# Side-chain swaps in an antibody Fv directed at a glutaredoxin family protein

A loop phenylalanine, with a tyrosine beside it, is the most distinctive feature of this site on a glutaredoxin family protein from Gammaproteobacteria. In the starting model, both chains of the antibody Fv converge on its ring. All structures and outcomes described here are computed predictions, and none has been measured.

Target sequence: MKALQLMVREGCHLCDEFEDLLEHHPLGSQFELERVVINNRADLEALYGTKVPVLLGESSEICHYFIDQKALKEYLLSA

Starting Fv: VH: EVQLVESGGGLVQPGGSLRLSCAASEFIFDDDFMSWVRQAPGKGLEWVSVIRDSDDKNYADSVKGRFTISRDSSKNTLYLQMNSLRAEDTAVYYCARVQGAPGFDYWGQGTLVTVSS VL: DIQMTQPPSPLFASVGDRVTITCRASQSIWILLAWYQQKPGKAPKLLIYKASTLQSGVPSRFSGSGSETEFTLTISSLQPDDFATYYCQQLDSGSFTFGQGTKVEIK

Backbone model:
């Protein structure tokens, strides 16, 4: 079971669509998703404010803006 | 309702340059990606480029280094700067909006670019 | 680089026929696929996204199915307005590759 974080902003329609795709993802049993709202978090706004939605693994970005099925699958299957 | 109108097409010689514009009716550039798609006469659709803002751009391999996508949010306008044009760049160029669920849900009617020696 | 393959054009059909158009991806794209309709001299029109979700305003005789590498657009009872070219498009990885199109022509 891998831990993933999804960086989002309130009112972001791309973020809502991305999150919906992850909620119905066929590999959903292989990860747990933490939704992280960056609004008014100066450190997170500096890192991710122009990139949301951002899907993060433990030490690296998996993808941003649009889901990348290949990148997600490769991350989940890695050791 | 979003409406997209392309302009700037025309006849140009190989090696020449053109700048295409796509005017959007209202605030479609806030969080949405915009894309250029082209179609050579009698051929299929070919994705060209996508942009959200000045730092988030991507291009098809066939146009990298020659084409530059940009936008001016104050004018609600998308641009495509095309340099070093070749005969194979002859096409109708469409602009389109990219929705997050994903898909190209609004399209302009296109502008014709003809590259002929 | 993800390649999208559609069967050779044209596909001949009569009004009232059930029409099936297929699309194959060179690698798994899950359900990140859209279908478009295009008539001569017109811009493409989005019909289906997420492989099977019908775009608002599109007649219910259109449906999509499939996942991973094999996808199908079905027109349950072809109407005169449906003679057009149909494109699939992958939307995985941000490169947005189109199939070459399948033209549905009157028999």
């Amino acid at each position: 079971m891998k831990a993933l974080q999804l960086m989002v902003r309130e009112g972001c329609h791309l973020c809502d669509e991305f999150e919906d795709l992850l909620e119905h993802h066929p590999l959903g049993s292989q990860f747990e998703l933490e939704r992280v709202v960056i609004n008014n978090r100066a450190d997170l706004e500096a890192l991710y404010g122009t990139k949301v939605p951002v899907l993060l693994g433990e030490s690296s970005e998996i993808c941003h803006y649009f889901i990348d099925q290949k990148a997600l699958k490769e991350y989940l299957l890695s050791a | 309702e979003v409406q997209l109108v392309e302009s700037g097409g025309g006849l140009v010689q190989p090696g020449g340059s053109l700048r295409l514009s796509c005017a959007a009716s209202e605030f479609i550039f806030d969080d949405d990606f915009m894309s250029w798609v082209r179609q050579a006469p009698g051929k299929g659709l070919e994705w060209v480029s996508v942009i959200r803002d000045s730092d988030d751009k991507n291009y098809a391999d066939s146009v990298k280094g020659r084409f530059t996508i940009s936008r001016d949010s104050s004018k609600n306008t998308l641009y495509l700067q095309m340099n070093s044009l070749r005969a194979e760049d002859t096409a109708v160029y469409y602009c389109a909006r990219v929705q997050g669920a994903p898909g190209f849900d609004y399209w302009g009617q296109g502008t014709l670019v003809t590259v002929s020696s | 680089d993800i390649q999208m393959t559609q069967p050779p054009s044209p596909l001949f059909a009569s009004v009232g026929d059930r029409v099936t158009i297929t699309c194959r991806a060179s690698q798994s794209i899950w359900i990140l696929l859209a279908w478009y309709q295009q008539k001569p001299g017109k811009a493409p029109k989005l019909l289906i996204y997420k492989a099977s979700t019908l775009q608002s305003g599109v007649p219910s005789r259109f449906s999509g199915s499939g996942s991973e590498t094999e996808f199908t657009l079905t027109i349950s009872s072809l109407q005169p307005d449906d003679f057009a070219t149909y494109y699939c498009q992958q939307l995985d990885s941000g490169s947005f590759t189109f199939g070459q199109g399948t033209k549905v022509e009157i028999k």

Binder residues carry the prefix H: (heavy chain) or L: (light chain), and target residues carry none. Numbering is sequential along each chain, not by an antibody scheme.

The phenylalanine is F66, and H:F33, H:V98 and L:F96 lie against it. H:F33 also reaches L14 and Y65, while H:R52 and H:D56 engage Y65. On the light-chain side, L:W30 covers L21, H24, H25, P26 and Q69, and L:L32 meets L21 and I67. Each candidate is built on and compared with the reference, the best design so far, which is initially the starting Fv.

## H:D32Q/L:D92Y

With H:D32Q/L:D92Y, the binder is predicted to hold the target less tightly. In the reference, H:D32 in CDR-H1 only grazes H13. L:D92 in CDR-L3 rests on Q69 and hydrogen-bonds to its backbone, despite lying near the like charge of D68. The candidate cannot be placed reliably on the target, so its contacts are unknown and the loss cannot be assigned to either swap. Neither is kept.

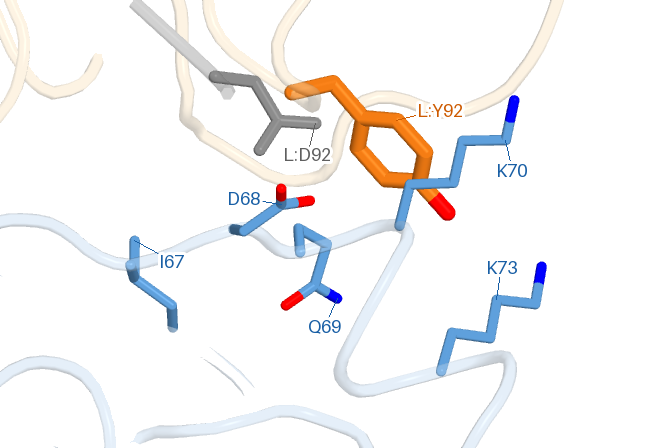
L:D92Y near I67, D68, Q69, K70 and K73, with the old side chain in gray, the new one in orange and target residues in blue. Only one of the repeated predictions is pictured each time, with dashes for its possible hydrogen bonds; the text goes by what most predictions agree on, which may be fewer bonds.

## H:G100W/L:S93N

Set against the reference, H:G100W/L:S93N roughly matches it in predicted binding. H:G100 in CDR-H3 skims L14, E17 and F66, whereas the tryptophan lies against H13, which H:D31 no longer contacts. In CDR-L3, the asparagine keeps the serine's contact with D68 and adds a hydrogen bond to it, along with a backbone-to-backbone bond to I67. These additions bring no net benefit, and the reference stands.

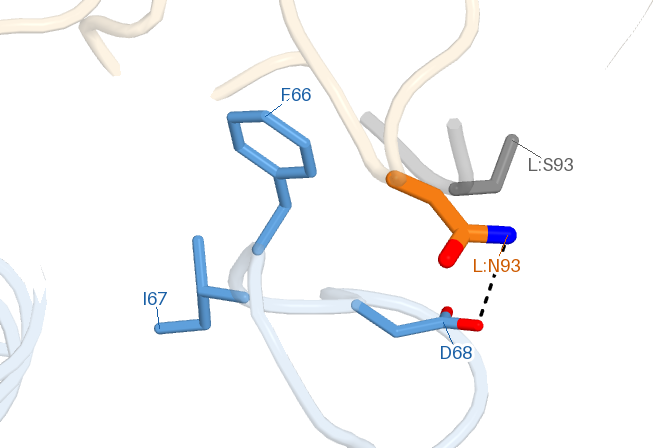
L:S93N beside F66, I67 and D68.

## H:F33T/H:G100E

Introduced into the reference, H:F33T/H:G100E produces a large loss in predicted binding. The swaps remove the CDR-H1 ring that lies on L14, Y65 and F66, and put a carboxylate where glycine sits close to L14, E17 and F66. No dependable pose emerges. Lost nonpolar contact and repulsion from E17 are both plausible causes, but this candidate cannot separate them. It is discarded.

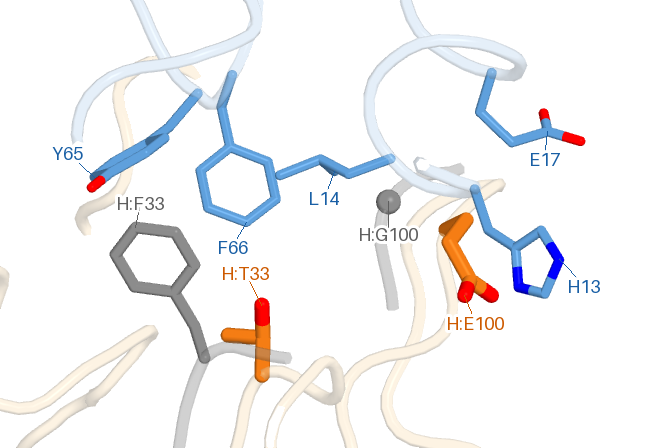
H:F33T and H:G100E with H13, L14, E17, Y65 and F66.

## L:D92F

Following L:D92F, the modelled complex shows severely impaired binding, and the swap is dropped. Removing an acid near D68 might seem helpful, but this aspartate also hydrogen-bonds to the Q69 backbone, which a phenyl ring cannot do. With no reliable pose to inspect, the cause remains an inference. Both candidates with an aromatic residue here fare poorly, suggesting that the position suits a small polar side chain.

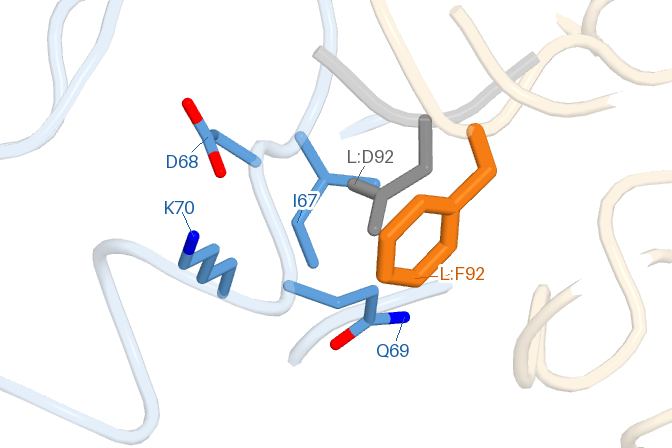
L:D92F near I67, D68, Q69 and K70.

## H:F33P

I would call H:F33P neutral for predicted binding. Proline keeps contact with Y65 and F66 but does not reach L14. H:R52 gains contact with F66 and gives up its hydrogen bond to the V52 backbone, while H:D56 loses its bond to Y65 and H:D31 leaves H13. A compact nonpolar ring can apparently serve here in place of an aromatic one. With nothing gained, H:F33 stays.

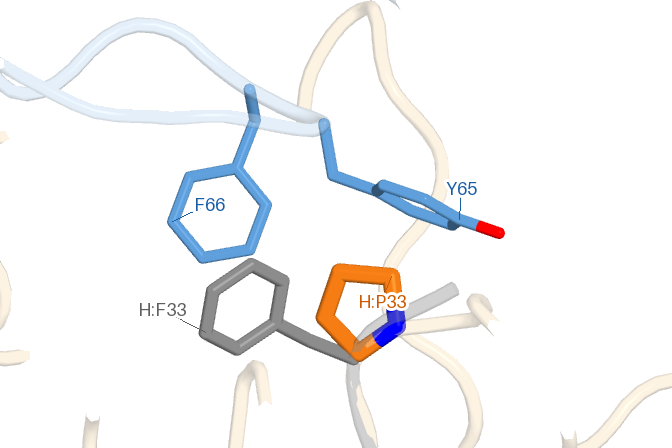
H:F33P against Y65 and F66, with the old binder laid onto the new pose.

## H:P102R

What H:P102R produces, in the prediction, is much tighter binding. The CDR-H3 proline makes no sustained contact with the target. Arginine extends to the helix bearing E17, lies against that glutamate and forms a salt bridge with it. Elsewhere, L:L32 picks up Q69 and H:D31 loses H13. The gain probably comes from giving an acidic side chain a long, positively charged partner. This candidate becomes the reference.

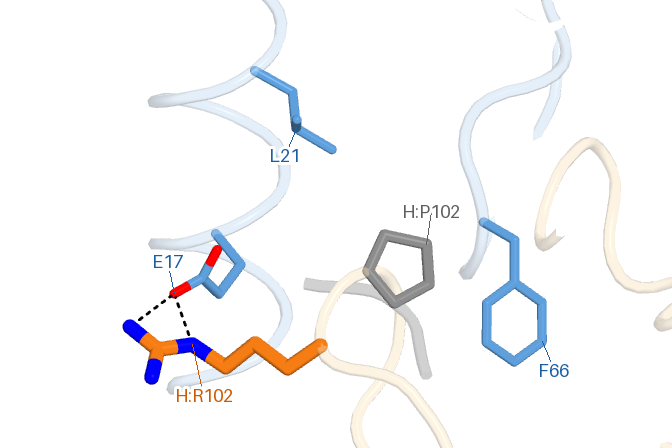
H:P102R with E17, L21 and F66.

## L:F96Y

With L:F96Y, the binder is predicted to hold the target far less tightly. The CDR-L3 ring meets F66 whether it is phenylalanine or tyrosine, but the surrounding interface loosens: H:V98 leaves F66, L:L32 leaves Q69 and L:S93 leaves D68. The added hydroxyl makes no hydrogen bond to the target and may be hard to accommodate in this nonpolar spot. The phenylalanine is retained.

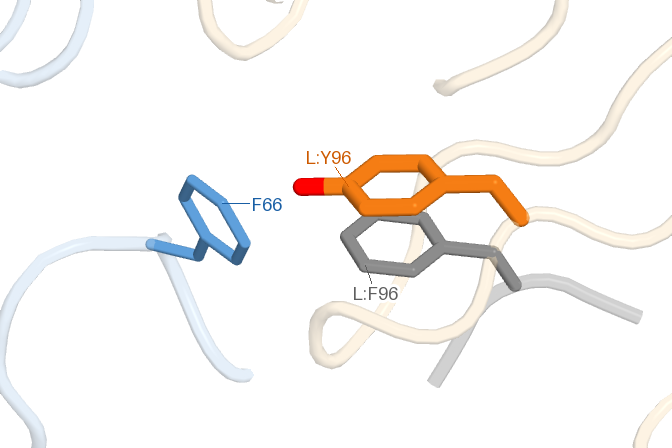
L:F96Y against F66.

## L:W30F/L:S95T

Compared with the reference, L:W30F/L:S95T comes out about level in predicted binding. In CDR-L1, phenylalanine covers L21, H25, P26 and Q69 as tryptophan does, but no longer reaches H24, and neighbouring L:I31 gains contact with L21. L:95 has no lasting target contact as either serine or threonine. A smaller ring therefore seems sufficient for this patch, although neither swap is carried forward.

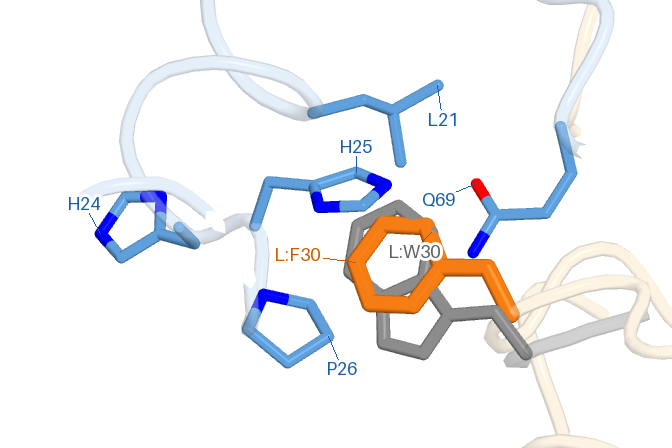
L:W30F over L21, H24, H25, P26 and Q69.

## L:W30Y

Introduced into the reference, L:W30Y produces a gain in predicted binding. Tyrosine preserves the packing on L21, H25, P26 and Q69, and adds hydrogen bonds to the backbone of L21 and H24. L:I31 again meets L21. The improvement comes even though H:R102 no longer packs on E17 (its salt bridge remains) and L:L32 and L:D92 no longer pack on Q69.

Because the phenylalanine candidate makes similar packing contacts without improving, the hydroxyl is the likely source of the gain. Backbone carbonyls near the end of a helix often have hydrogen-bonding capacity to spare. This candidate becomes the reference.

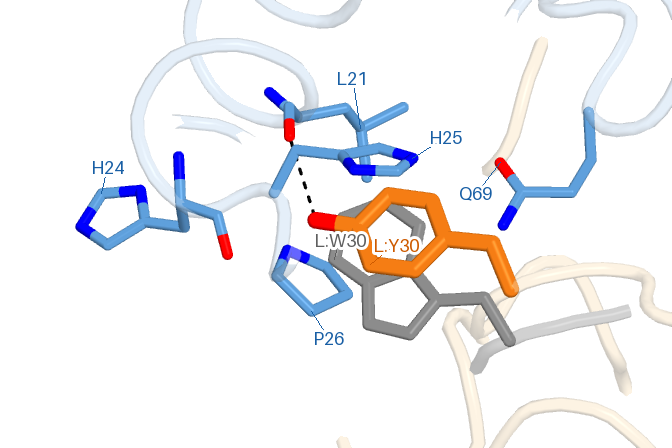
L:W30Y over L21, H24, H25, P26 and Q69.

## H:Q99D

Following H:Q99D, the modelled complex shows essentially unchanged binding. The CDR-H3 glutamine has no persistent contact with the target, and aspartate merely brushes H13. The position seems too peripheral for the added charge to matter, and the swap is not kept.

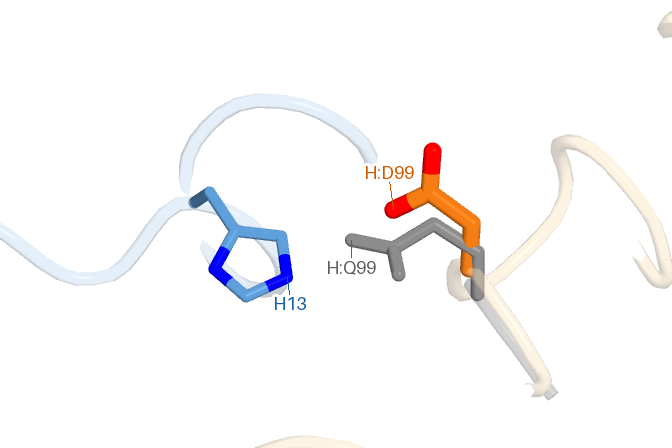
H:Q99D near H13.

## H:D31Y/L:I29Y

I would call H:D31Y/L:I29Y a heavy loss for predicted binding. In the reference, H:D31 in CDR-H1 has no regular target contact and L:I29 in CDR-L1 barely reaches Q69. The candidate has no trustworthy pose, and the old contacts do not explain the result. Residue L:29 commonly points inward to support its loop, so tyrosine might displace L:Y30, but neither swap is tested alone. Both are discarded.

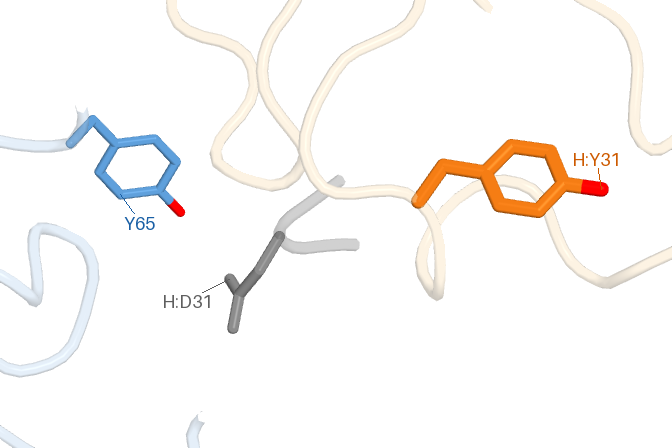
H:D31Y near Y65, with the variant laid onto the earlier design's pose.

## L:F96Y alongside L:Y30

What L:F96Y produces in the present reference is, again, much weaker predicted binding. The ring still lies on F66, and this time no other contact is lost, so the contacts alone do not account for the drop. The same outcome in two backgrounds supports the inference that the hydroxyl itself is poorly tolerated, perhaps through crowding or burial without a partner. L:F96 stays.

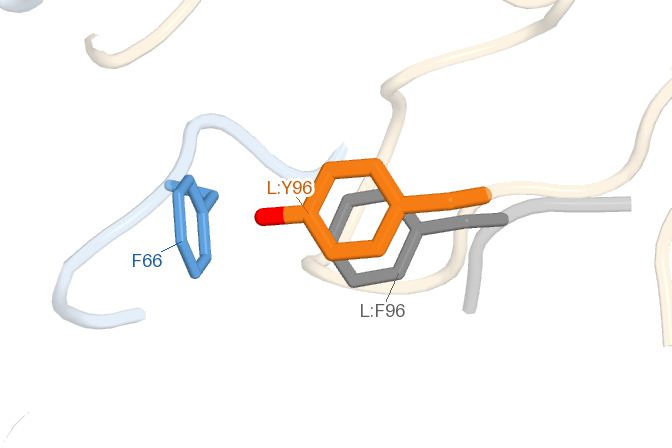
L:F96Y beside F66.

## H:F33Y/L:Y30E

With H:F33Y/L:Y30E, the binder is predicted to hold the target far less tightly. At H:33, tyrosine meets L14 and F66, where phenylalanine in this reference meets Y65 and F66. Glutamate at L:30 keeps P26 and Q69 but loses the packing on L21 and H25 and the backbone hydrogen bonds. L:I31 also leaves L21 and L:L32 leaves I67, while L:D92 regains its packing on Q69.

A carboxylate can neither cover a nonpolar patch well nor donate to backbone carbonyls, which makes L:Y30E a plausible cause, although H:F33Y may contribute. The reference is unchanged.

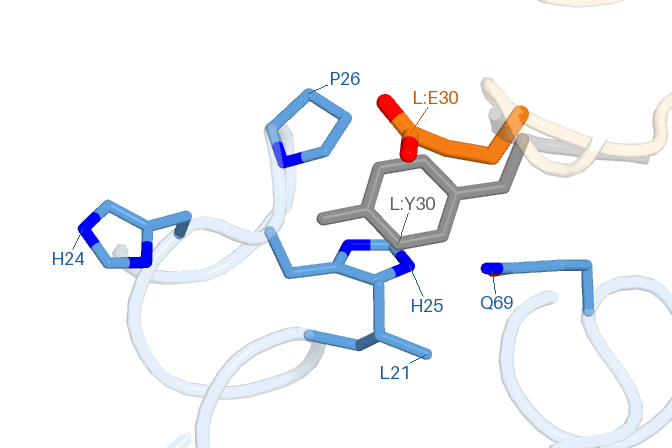
L:Y30E with L21, H24, H25, P26 and Q69.

## H:R102Y/L:Y30F

Set against the reference, H:R102Y/L:Y30F falls far short in predicted binding. Tyrosine at H:102 lies against E17 and L21 and hydrogen-bonds to the E17 backbone, but the salt bridge is gone. Phenylalanine at L:30 keeps the ring contacts without the bonds to L21 and H24, and L:D92 again packs on Q69. Added packing apparently fails to replace the lost polar interactions, though the share of each swap is unknown. Neither is kept.

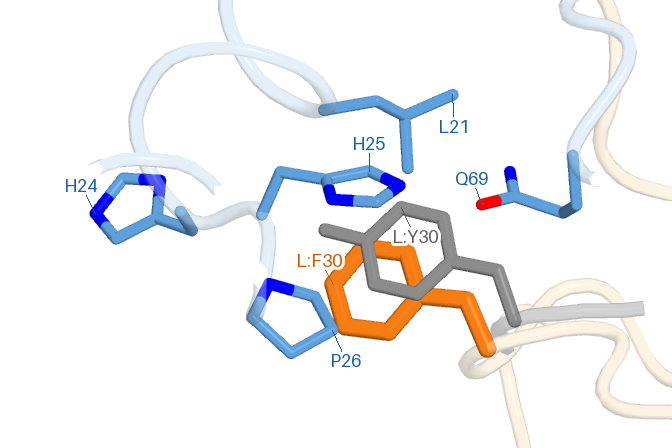
L:Y30F with L21, H24, H25, P26 and Q69.

## H:R102K

Introduced into the reference, H:R102K produces no net change in predicted binding. Lysine lies against E17 without forming the arginine's salt bridge. This suggests that a long, positive side chain near E17 matters more than the exact geometry of the pair. Arginine is retained.

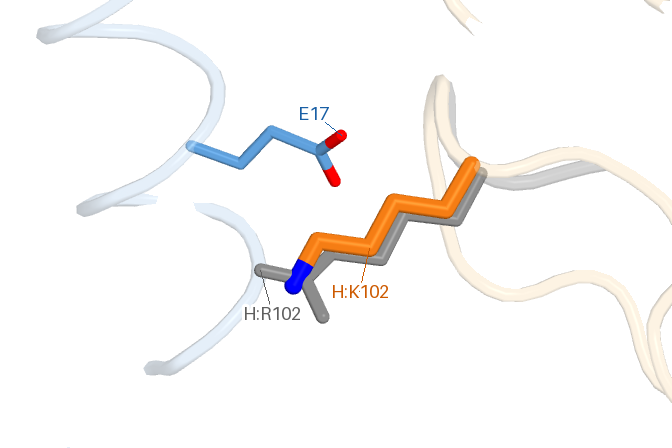
H:R102K beside E17.

## H:R52S/H:D56E

Following H:R52S/H:D56E, the modelled complex shows improved binding. In the reference, H:R52 in CDR-H2 packs on Y65 and hydrogen-bonds to it and to the T50 backbone, while H:D56 has no stable target contact. Serine preserves both kinds of interaction with Y65 but gives up T50, which H:S54 now touches. The longer glutamate reaches the strand residue H64, hydrogen-bonds to it and packs against H64 and Y65.

The smaller residue may let the loop settle closer while the longer one extends its reach, but the gain can be credited only to the pair. Both swaps are carried forward.

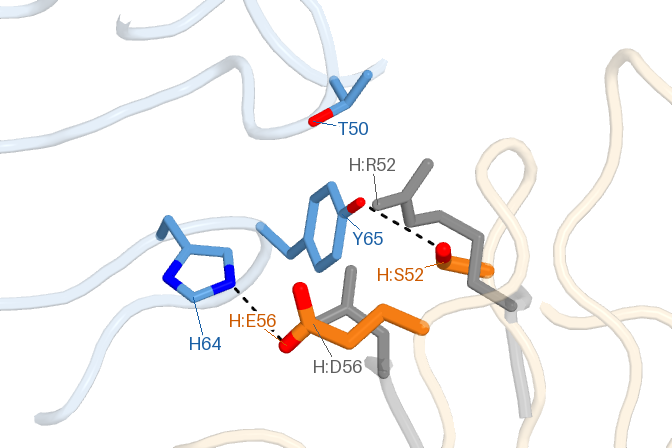
H:R52S and H:D56E with T50, H64 and Y65.

## The resulting design

The best design overall carries H:R52S/H:D56E/H:P102R/L:W30Y. It is predicted to bind much more tightly than the starting Fv, and its interface is modelled with confidence.

Final Fv: VH: EVQLVESGGGLVQPGGSLRLSCAASEFIFDDDFMSWVRQAPGKGLEWVSVISDSDEKNYADSVKGRFTISRDSSKNTLYLQMNSLRAEDTAVYYCARVQGARGFDYWGQGTLVTVSS VL: DIQMTQPPSPLFASVGDRVTITCRASQSIYILLAWYQQKPGKAPKLLIYKASTLQSGVPSRFSGSGSETEFTLTISSLQPDDFATYYCQQLDSGSFTFGQGTKVEIK

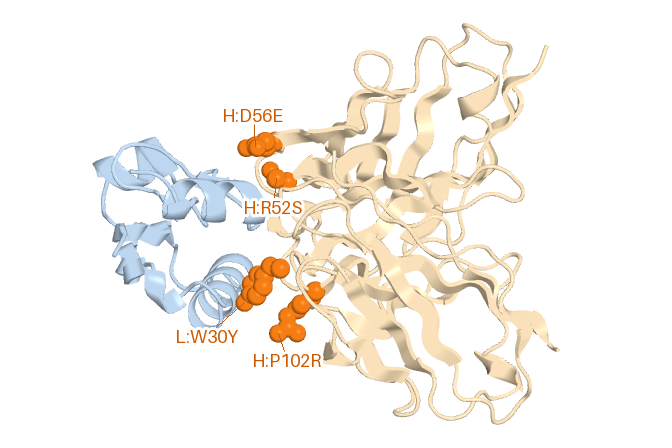
The whole final complex, with the target in pale blue, the binder in pale orange and the side chains that differ from the start as orange spheres.

## What the target asks of a binder

The predictions favor nonpolar rings around F66. L:96 does best as phenylalanine, and H:33 accepts phenylalanine or proline against Y65 and F66. The patch formed by L21, H25, P26 and Q69 calls for an aromatic ring at L:30, preferably tyrosine, whose hydroxyl can reach the backbone of L21 and H24. L:I31 and L:L32 complete the cover of L21 and I67.

Around these nonpolar contacts, the models favor well-placed polar groups. E17 suits arginine or lysine at H:102, and in the final model it also forms a salt bridge with L:K50. H64 and Y65 are served by serine at H:52 paired with glutamate at H:56. Along I67 to Q69, the small polar residues L:D92 and L:S93 bond to the target backbone.

The clearest swaps to avoid are tyrosine at L:96 and phenylalanine at L:92. Evidence from paired swaps is less certain, but it also argues against an acid at L:30 or H:100, a bulky ring at L:29 and loss of the positive charge at H:102. A hydroxyl is favored at L:30, where the target offers it a partner, and disfavored at L:96, where it offers none.